# Reshaping a nanobody's interface with a DUF3108 protein

Our target is the DUF3108 domain-containing protein from Maricaulis sp.: MFSSLLSACAAFIWFSSAHAQEVDYLDRIDRERLASGEIHLGLFLNGQRDGSFHLGWQLDGDDIHAFDRSMLASQEIYETMDVRLAANDLSPRSADIRFHAGLDIFEFDVDFEPNSVSNTITTTRPRGEDSTQTLSAPLPDGTLARVTAFILPAIMHLEVGESMRFDWYALLSHGVAQITLSAVERVEIETPAGPFTTTRIELRGGAPENDIFVDTESGDIVRIDVLGQDMSFLKLADD

Our starting nanobody, numbered sequentially along its chain: DVQLVESGGGLVQPGGSLRLSCAASESISSIFMLAWYRQGPGEQRELVAVIMRNGFTEYADSVKGRFTISRDNAKNMVYLLMSNLRPEDTAVYYCNRYGANPWGQGTQVTVSS

Computed backbone of the complex, before any changes:
């Protein structure tokens, strides 16, 4: 009994924490959740409400149409993003991003090809000339858009000890980052919407790095942390 | 228009370190995106690192883990700390408002054995 209990606990702890089992995201997609969904969280900077994060997605023929609207009010940052992904494998087709930073406006018109990307950047400033530049880079096969790293936890069921790897296109640096998502622990958290029992998923390799907390009951993302800053996105009370 | 002047380049051996500086003619506290670019012989100018006013940074894959961008709004300075330098880091380095005209003269970094 005592040896069996220790072995069972050790085996469970070993299995759930000792090593990660790599999974292929294509085998784990919940198609009902992929057809439509959203993540709507309040942003807290230094413990105070300072904005919001709203990512929605919807199946549209052979594409997933993802839309993001984010705000950091005290920093005068406002972002909208419109991304088209192939519904079958979530490979990116295009991204249109508008990023306000005070009175400066940055627009990114991104076109994806199987092994390359083209990014046309338009910058509008209140003083000085507007500028446009077009940058091109090769892409490894299977390179994803950054937004997909936040959709995947919401449309999959990752168990503690499971992980996945992929590359993503890093918008600001025009590069490719090697990314891991790792379900590392079950943890109870507090949010303005109440307590949740969650799976904590580590998003690593890109910038910024995040912890993503998925409610074990609903499968919804209820918290996202931005590592290196006192910045968190939390599920708000419904009313 | 803000003028950005690069300095601190030089000749270094592989594995060495160097700190580039960028002095602004006006306050940078309102400039949301500041970046370092580089251009090697016969190459196109490429982004090396970007820093936002809120401290968020992003790096080209080729320099990640070796280079650090920072800004000091009080001193109107942008820095690039380069470590573990390689011959392929040889380039003219430019400080810029994330792709805005005009560009400065840059500062030459040469890494040679």
């Amino acid at each position: 009994m005592f040896s069996s209990l220790l072995s069972a606990c050790a085996a469970f702890i070993w299995f759930s924490s000792a090593h990660a089992q790599e999974v292929d995201y294509l085998d784990r997609i919940d198609r009902e959740r992929l057809a439509s969904g959203e993540i709507h969280l309040g942003l807290f900077l230094n413990g105070q409400r300072d904005g919001s994060f709203h990512l929605g997605w919807q199946l549209d023929g052979d594409d997933i149409h993802a839309f993001d609207r984010s705000m950091l009010a005290s920093q005068e940052i406002y972002e909208t993003m419109d991304v088209r992904l192939a519904a079958n494998d979530l490979s990116p087709r295009s991204a249109d991003i508008r990023f306000h930073a005070g009175l400066d406006i940055f627009e990114f018109d991104v076109d994806f090809e199987p092994n390359s990307v083209s990014n046309t950047i338009t910058t509008t400033r209140p003083r000085g000339e507007d500028s446009t530049q077009t940058l091109s880079a090769p892409l490894p096969d299977g390179t994803l858009a950054r937004v997909t790293a936040f959709i995947l936890p919401a449309i999959m069921h990752l168990e503690v000890g499971e992980s996945m790897r992929f590359d993503w296109y890093a918008l600001l640096s025009h590069g490719v980052a090697q990314i891991t998502l790792s379900a590392v622990e079950r943890v109870e958290i507090e949010t303005p919407a109440g307590p949740f029992t969650t799976t904590r998923i580590e998003l690593r390799g890109g910038a910024p790095e995040n912890d993503i907390f998925v409610d074990t009951e609903s499968g919804d993302i209820v918290r996202i942390d931005v590592l290196g800053q006192d910045m968190s996105f939390l599920k708000l009370a419904d009313d | 228009d803000v003028q950005l002047v690069e300095s601190g380049g030089g000749l270094v051996q592989p594995g060495g370190s160097l700190r580039l500086s960028c002095a602004a003619s006006e306050s940078i506290s309102s400039i949301f995106m500041l970046a370092w670019y580089r251009q090697g012989p016969g190459e196109q100018r490429e982004l090396v690192a970007v820093i936002m006013r809120n401290g968020f940074t992003e790096y080209a894959d080729s320099v990640k883990g070796r280079f650090t961008i920072s800004r000091d709004n009080a001193k109107n300075m942008v820095y690039l700390l380069m470590s573990n330098l390689r011959p392929e880091d040889t380039a003219v380095y430019y400080c810029n408002r994330y792709g805005a005209n005009p560009w400065g003269q840059g500062t030459q970094v040469t890494v040679s054995s």

Every structure and binding outcome here is a computer prediction, with nothing measured.

## E26D+F56Y+E58A

We begin with E26D+F56Y+E58A, which is predicted to be severely damaging. In the starting nanobody, Glu26 forms a salt bridge with target Arg127, Phe56 rests against target Pro208, and Glu58 hydrogen-bonds to the target backbone at Leu172 and Ser173. Alanine cannot supply those hydrogen bonds, but without a reliable bound structure we cannot assign blame.

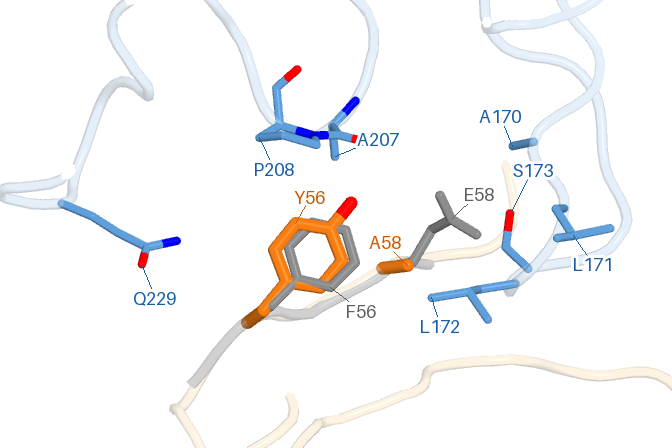
F56Y+E58A, with old side chains gray, new ones orange, and target residues including Leu172, Ser173 and Pro208 blue. Here and below, any dashes link polar atoms that lie close in one sampled model; only those that persist from model to model count as bonds in the text.

## E58P+R97L+Y98H

Back on the starting design, E58P+R97L+Y98H is also predicted to be very damaging, leaving no trustworthy pose. Besides Glu58, the nanobody gives up Arg97, which pairs with target Asp104, and Tyr98, which lies against target Phe106, Phe108 and Leu172. Smaller, more polar histidine may suit that greasy patch poorly.

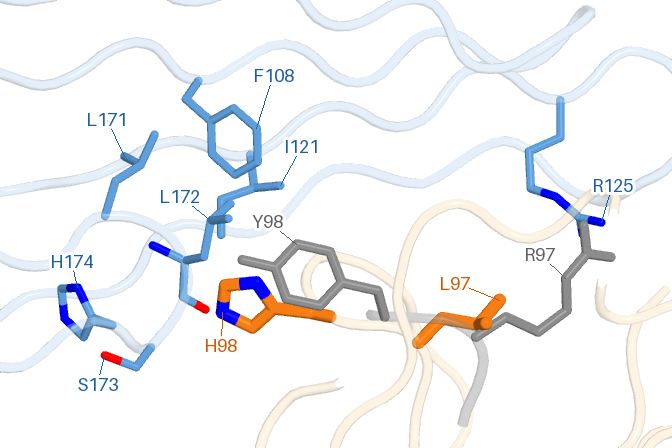
Y98H and R97L near target Phe108, Arg125 and Leu172.

## N54S+E58Y

For N54S+E58Y, the prediction is again strongly damaging. Nanobody Asn54 originally hydrogen-bonds to target Gln75. Serine may fall short of it, and tyrosine may be too bulky to stand in for Glu58, though the variant's placement is too uncertain to tell.

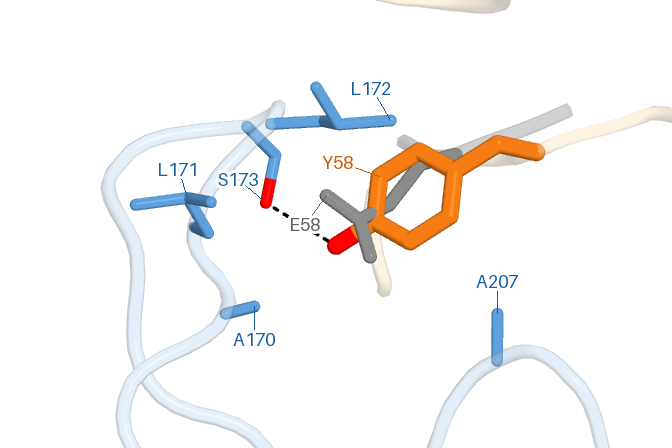
E58Y beside target Ala170, Leu172 and Ser173.

## E58W+R97S+G99S

Next, E58W+R97S+G99S is predicted to be highly damaging, with no dependable complex. Nanobody Gly99 only grazes target Ser131 and Gln133, so the more obvious losses are Glu58's hydrogen bonds and Arg97's salt bridge.

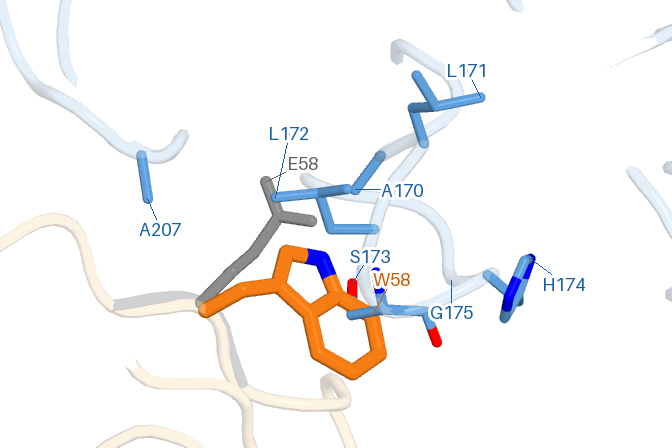
E58W laid onto the earlier design's pose, near target Leu172, Ser173 and His174.

## F32L+E58G+G99R

The combination F32L+E58G+G99R is predicted to be severely damaging too. It removes the nanobody's Phe32 ring from target Ile77, Ala101 and Gly102, and no convincing pose emerges. Every round so far replaces Glu58, which suggests that it matters, although it never changes alone.

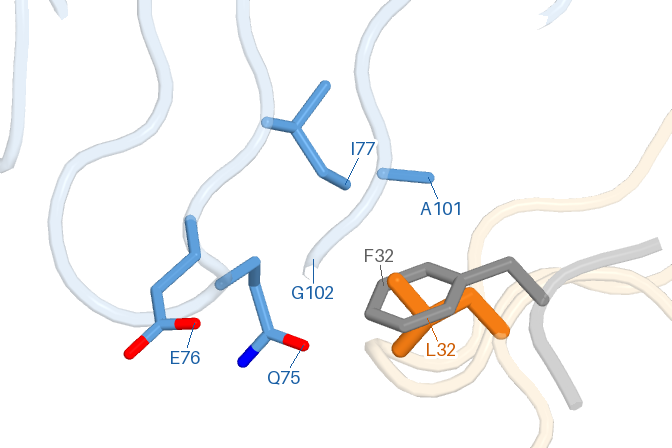
F32L beside target Ile77, Ala101 and Gly102.

## M33L+G55I

Now M33L+G55I, which is predicted to be advantageous. Nanobody Met33 touches target Phe99 and Phe106; leucine touches Phe106 and Leu172, keeping the contact hydrophobic. Nanobody Gly55 has no steady partner, whereas isoleucine leans on target Gln229 and hydrogen-bonds to it through the backbone. Either substitution could explain the gain, and we carry both forward.

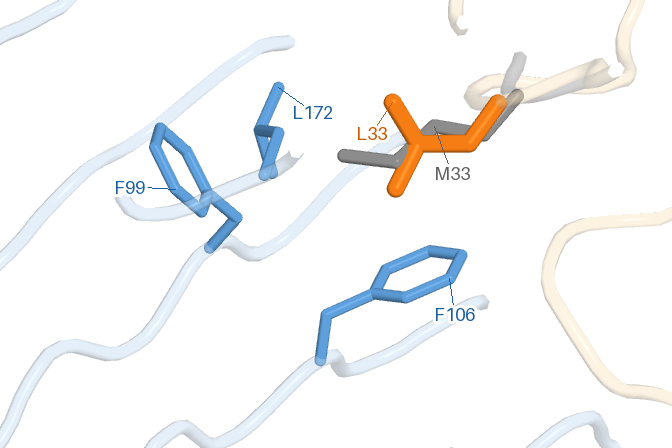
M33L among target Phe99, Phe106 and Leu172.

## L33R+T57A+R97L

Against this new best design so far, L33R+T57A+R97L is predicted to be very damaging. We get no reliable pose, but arginine would bring a charge to where nanobody Leu33 meets target Phe106 and Leu172. The nanobody also forfeits Arg97's salt bridge, while Thr57 has only a glancing contact with target Ala207 to lose.

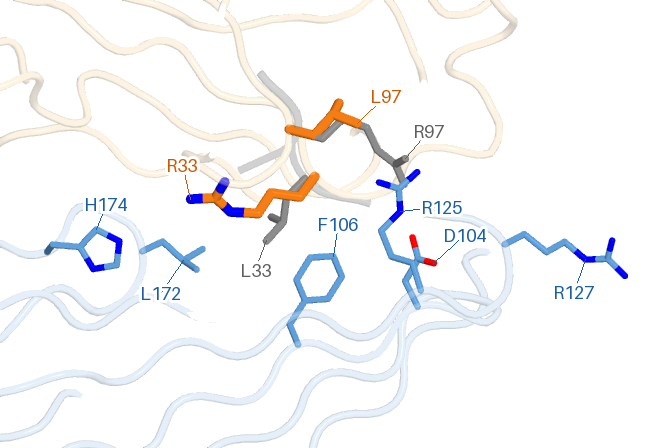
R97L and L33R near target Asp104, Phe106 and Arg125.

## L33S+I55V

The prediction for L33S+I55V is heavily damaging, with the binding position unresolved. Both nanobody side chains shrink. Small, polar serine probably covers target Phe106 and Leu172 poorly, and valine may offer target Gln229 less surface.

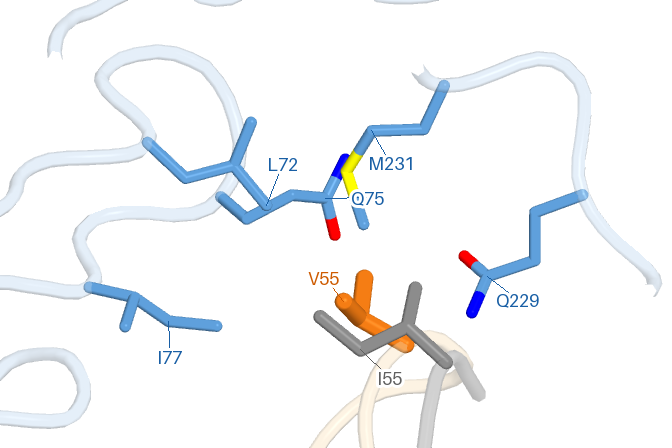
I55V near target Gln229 and Met231.

## F32L+N54I

F32L+N54I is predicted to be damaging, though less drastically. Nanobody Leu32 keeps the phenylalanine's target partners: Ile77, Phe99, Ala101 and Phe106. Nanobody position 54 loses a faint contact with target Gln229, while neighbouring Arg53 gains one with target Ile77. These contacts do not explain the decline.

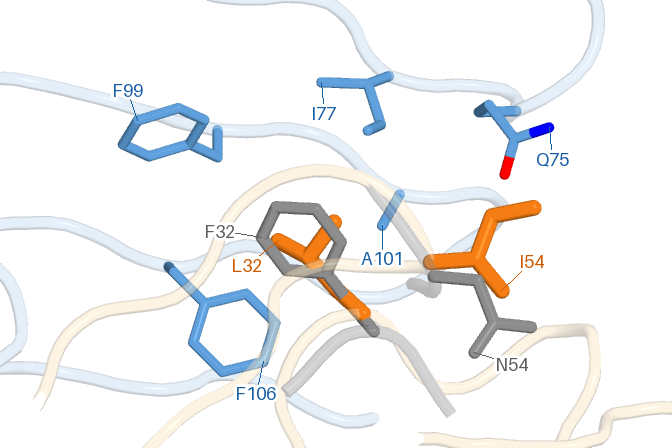
F32L+N54I with target Gln75, Ile77, Phe99 and Phe106.

## I28L+S30R+G99N

With I28L+S30R+G99N, the change is predicted to be advantageous. Nanobody position 28 has no steady contact before or after. Arg30, replacing an unengaged serine, forms a salt bridge with target Glu76. Where glycine only brushes the surface, Asn99 nestles against target Ile121 and hydrogen-bonds to target Thr123, Ser131 and Gln133. Its amide can both donate and accept, which plausibly suits these polar strand residues.

Nanobody Arg97 loses its salt bridge to target Asp104, but the gains apparently outweigh that. We keep all three substitutions.

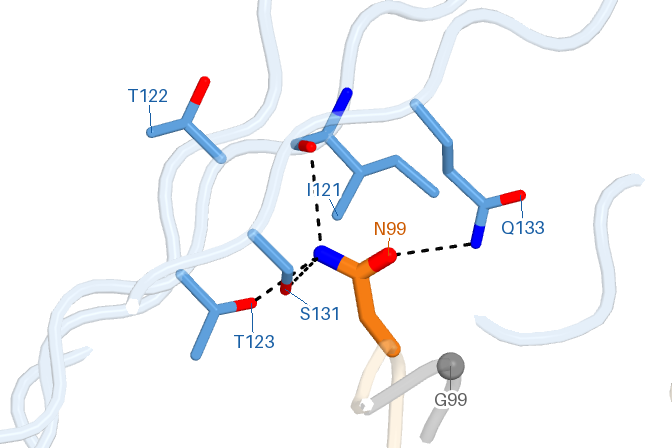
G99N facing target Ile121, Thr123, Ser131 and Gln133.

## L33F+N99S

On that background, L33F+N99S is predicted to be damaging. Nanobody Phe33 reaches beyond target Phe106 to Phe108 and Leu172, but Ser99 retains only the hydrogen bond to target Gln133. The lost network may cost more than the extra packing returns, or the larger ring may itself fit less well.

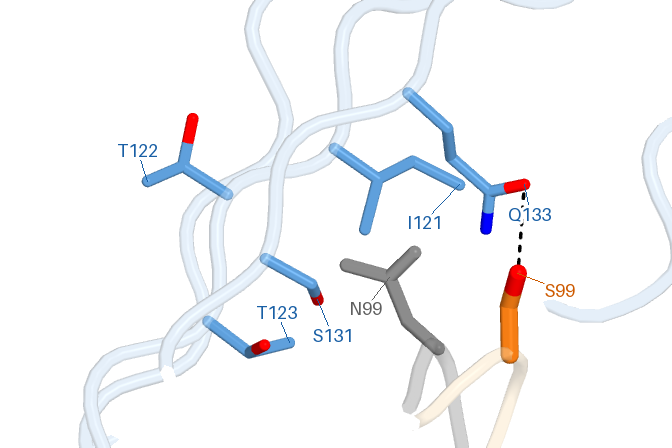
N99S opposite target Thr123, Ser131 and Gln133.

## R30N+M52Y+Y98L

R30N+M52Y+Y98L is likewise predicted to be damaging. Nanobody Tyr52 extends methionine's contact with target Ile77 to Gln75, Phe99 and Ala101. However, Asn30 loses the salt bridge to target Glu76, and Leu98 keeps target Phe106 but lets go of Phe108 and Leu172. Those losses could mask a useful ring at position 52.

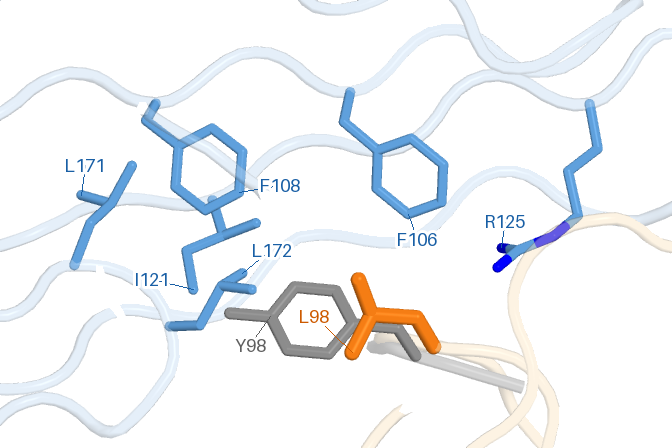
Y98L beside target Phe106, Phe108 and Leu172.

## F32R+L33R+R97G

We turn to F32R+L33R+R97G, predicted to be severely damaging. No credible complex forms. Two adjacent nanobody arginines would face a largely nonpolar surface around target Ile77, Ala101 and Phe106, where burying charge is probably costly. Glycine at 97 may also loosen the nanobody's CDR3 loop.

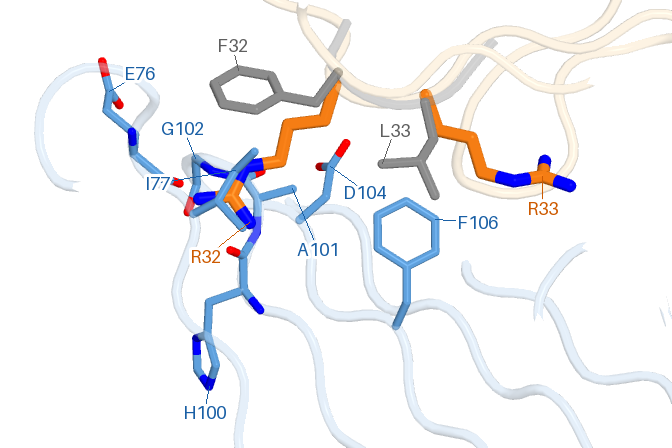
F32R and L33R laid onto the earlier design's pose, near target Ile77, Ala101 and Phe106.

## F32S+M52F+R53L

F32S+M52F+R53L is predicted to be advantageous over the best design so far. Nanobody Ser32 merely skims target Ile77 and Ala101, where phenylalanine sits snugly, but Phe52 adds target Phe99 to methionine's contact with Ile77. Nanobody Leu53 stays against target Gln75 without arginine's hydrogen bond. Perhaps the new ring compensates for the old one, though no substitution is isolated. All three stay.

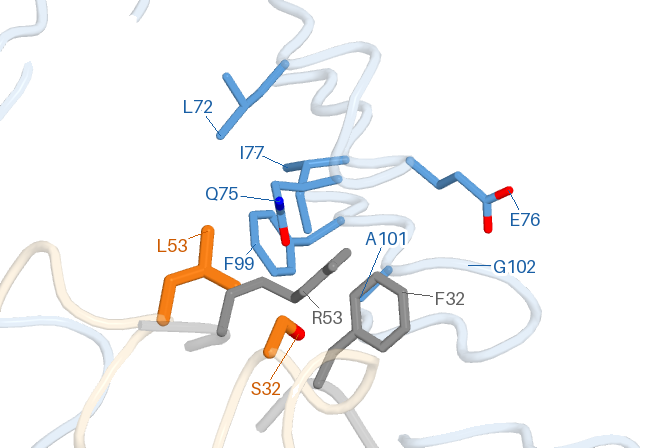
F32S and R53L near target Gln75, Ile77 and Ala101.

## I28L+S30R+F32S+M33L+M52F+R53L+G55I+G99N

Together, these substitutions give the overall best design, confidently modelled and predicted to bind far better than the start: DVQLVESGGGLVQPGGSLRLSCAASESLSRISLLAWYRQGPGEQRELVAVIFLNIFTEYADSVKGRFTISRDNAKNMVYLLMSNLRPEDTAVYYCNRYNANPWGQGTQVTVSS

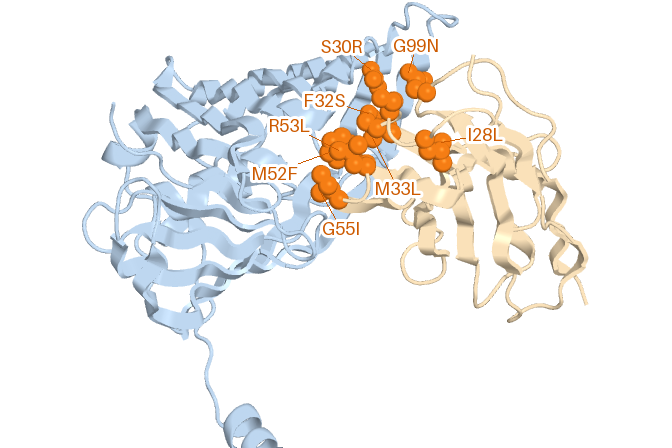
The final complex, with the target pale blue, the nanobody pale orange and its substituted side chains as orange spheres.

So what does this target want? The predictions favor hydrophobic cover for target Ile77, Phe99, Phe106, Phe108 and Leu172, supplied by nanobody Leu33 and the aromatic Phe52 and Tyr98. Nanobody Ile55 extends the packing to target Gln229 and Met231.

They also favor well-matched polar groups on the nanobody: Glu58 for the target backbone at Leu172 and Ser173, Asn99 for target Thr123, Ser131 and Gln133, and positive Arg30 for target Glu76. Nanobody Arg97 pairs with target Asp104 in the final model, although that bridge comes and goes.

Because substitutions always arrive in groups, the cautions are inferences. Nanobody position 32 can be small, at least alongside Phe52 and Leu53. But the predictions argue against replacing Glu58, putting charged or small polar side chains at 33, and shrinking Tyr98 or Asn99.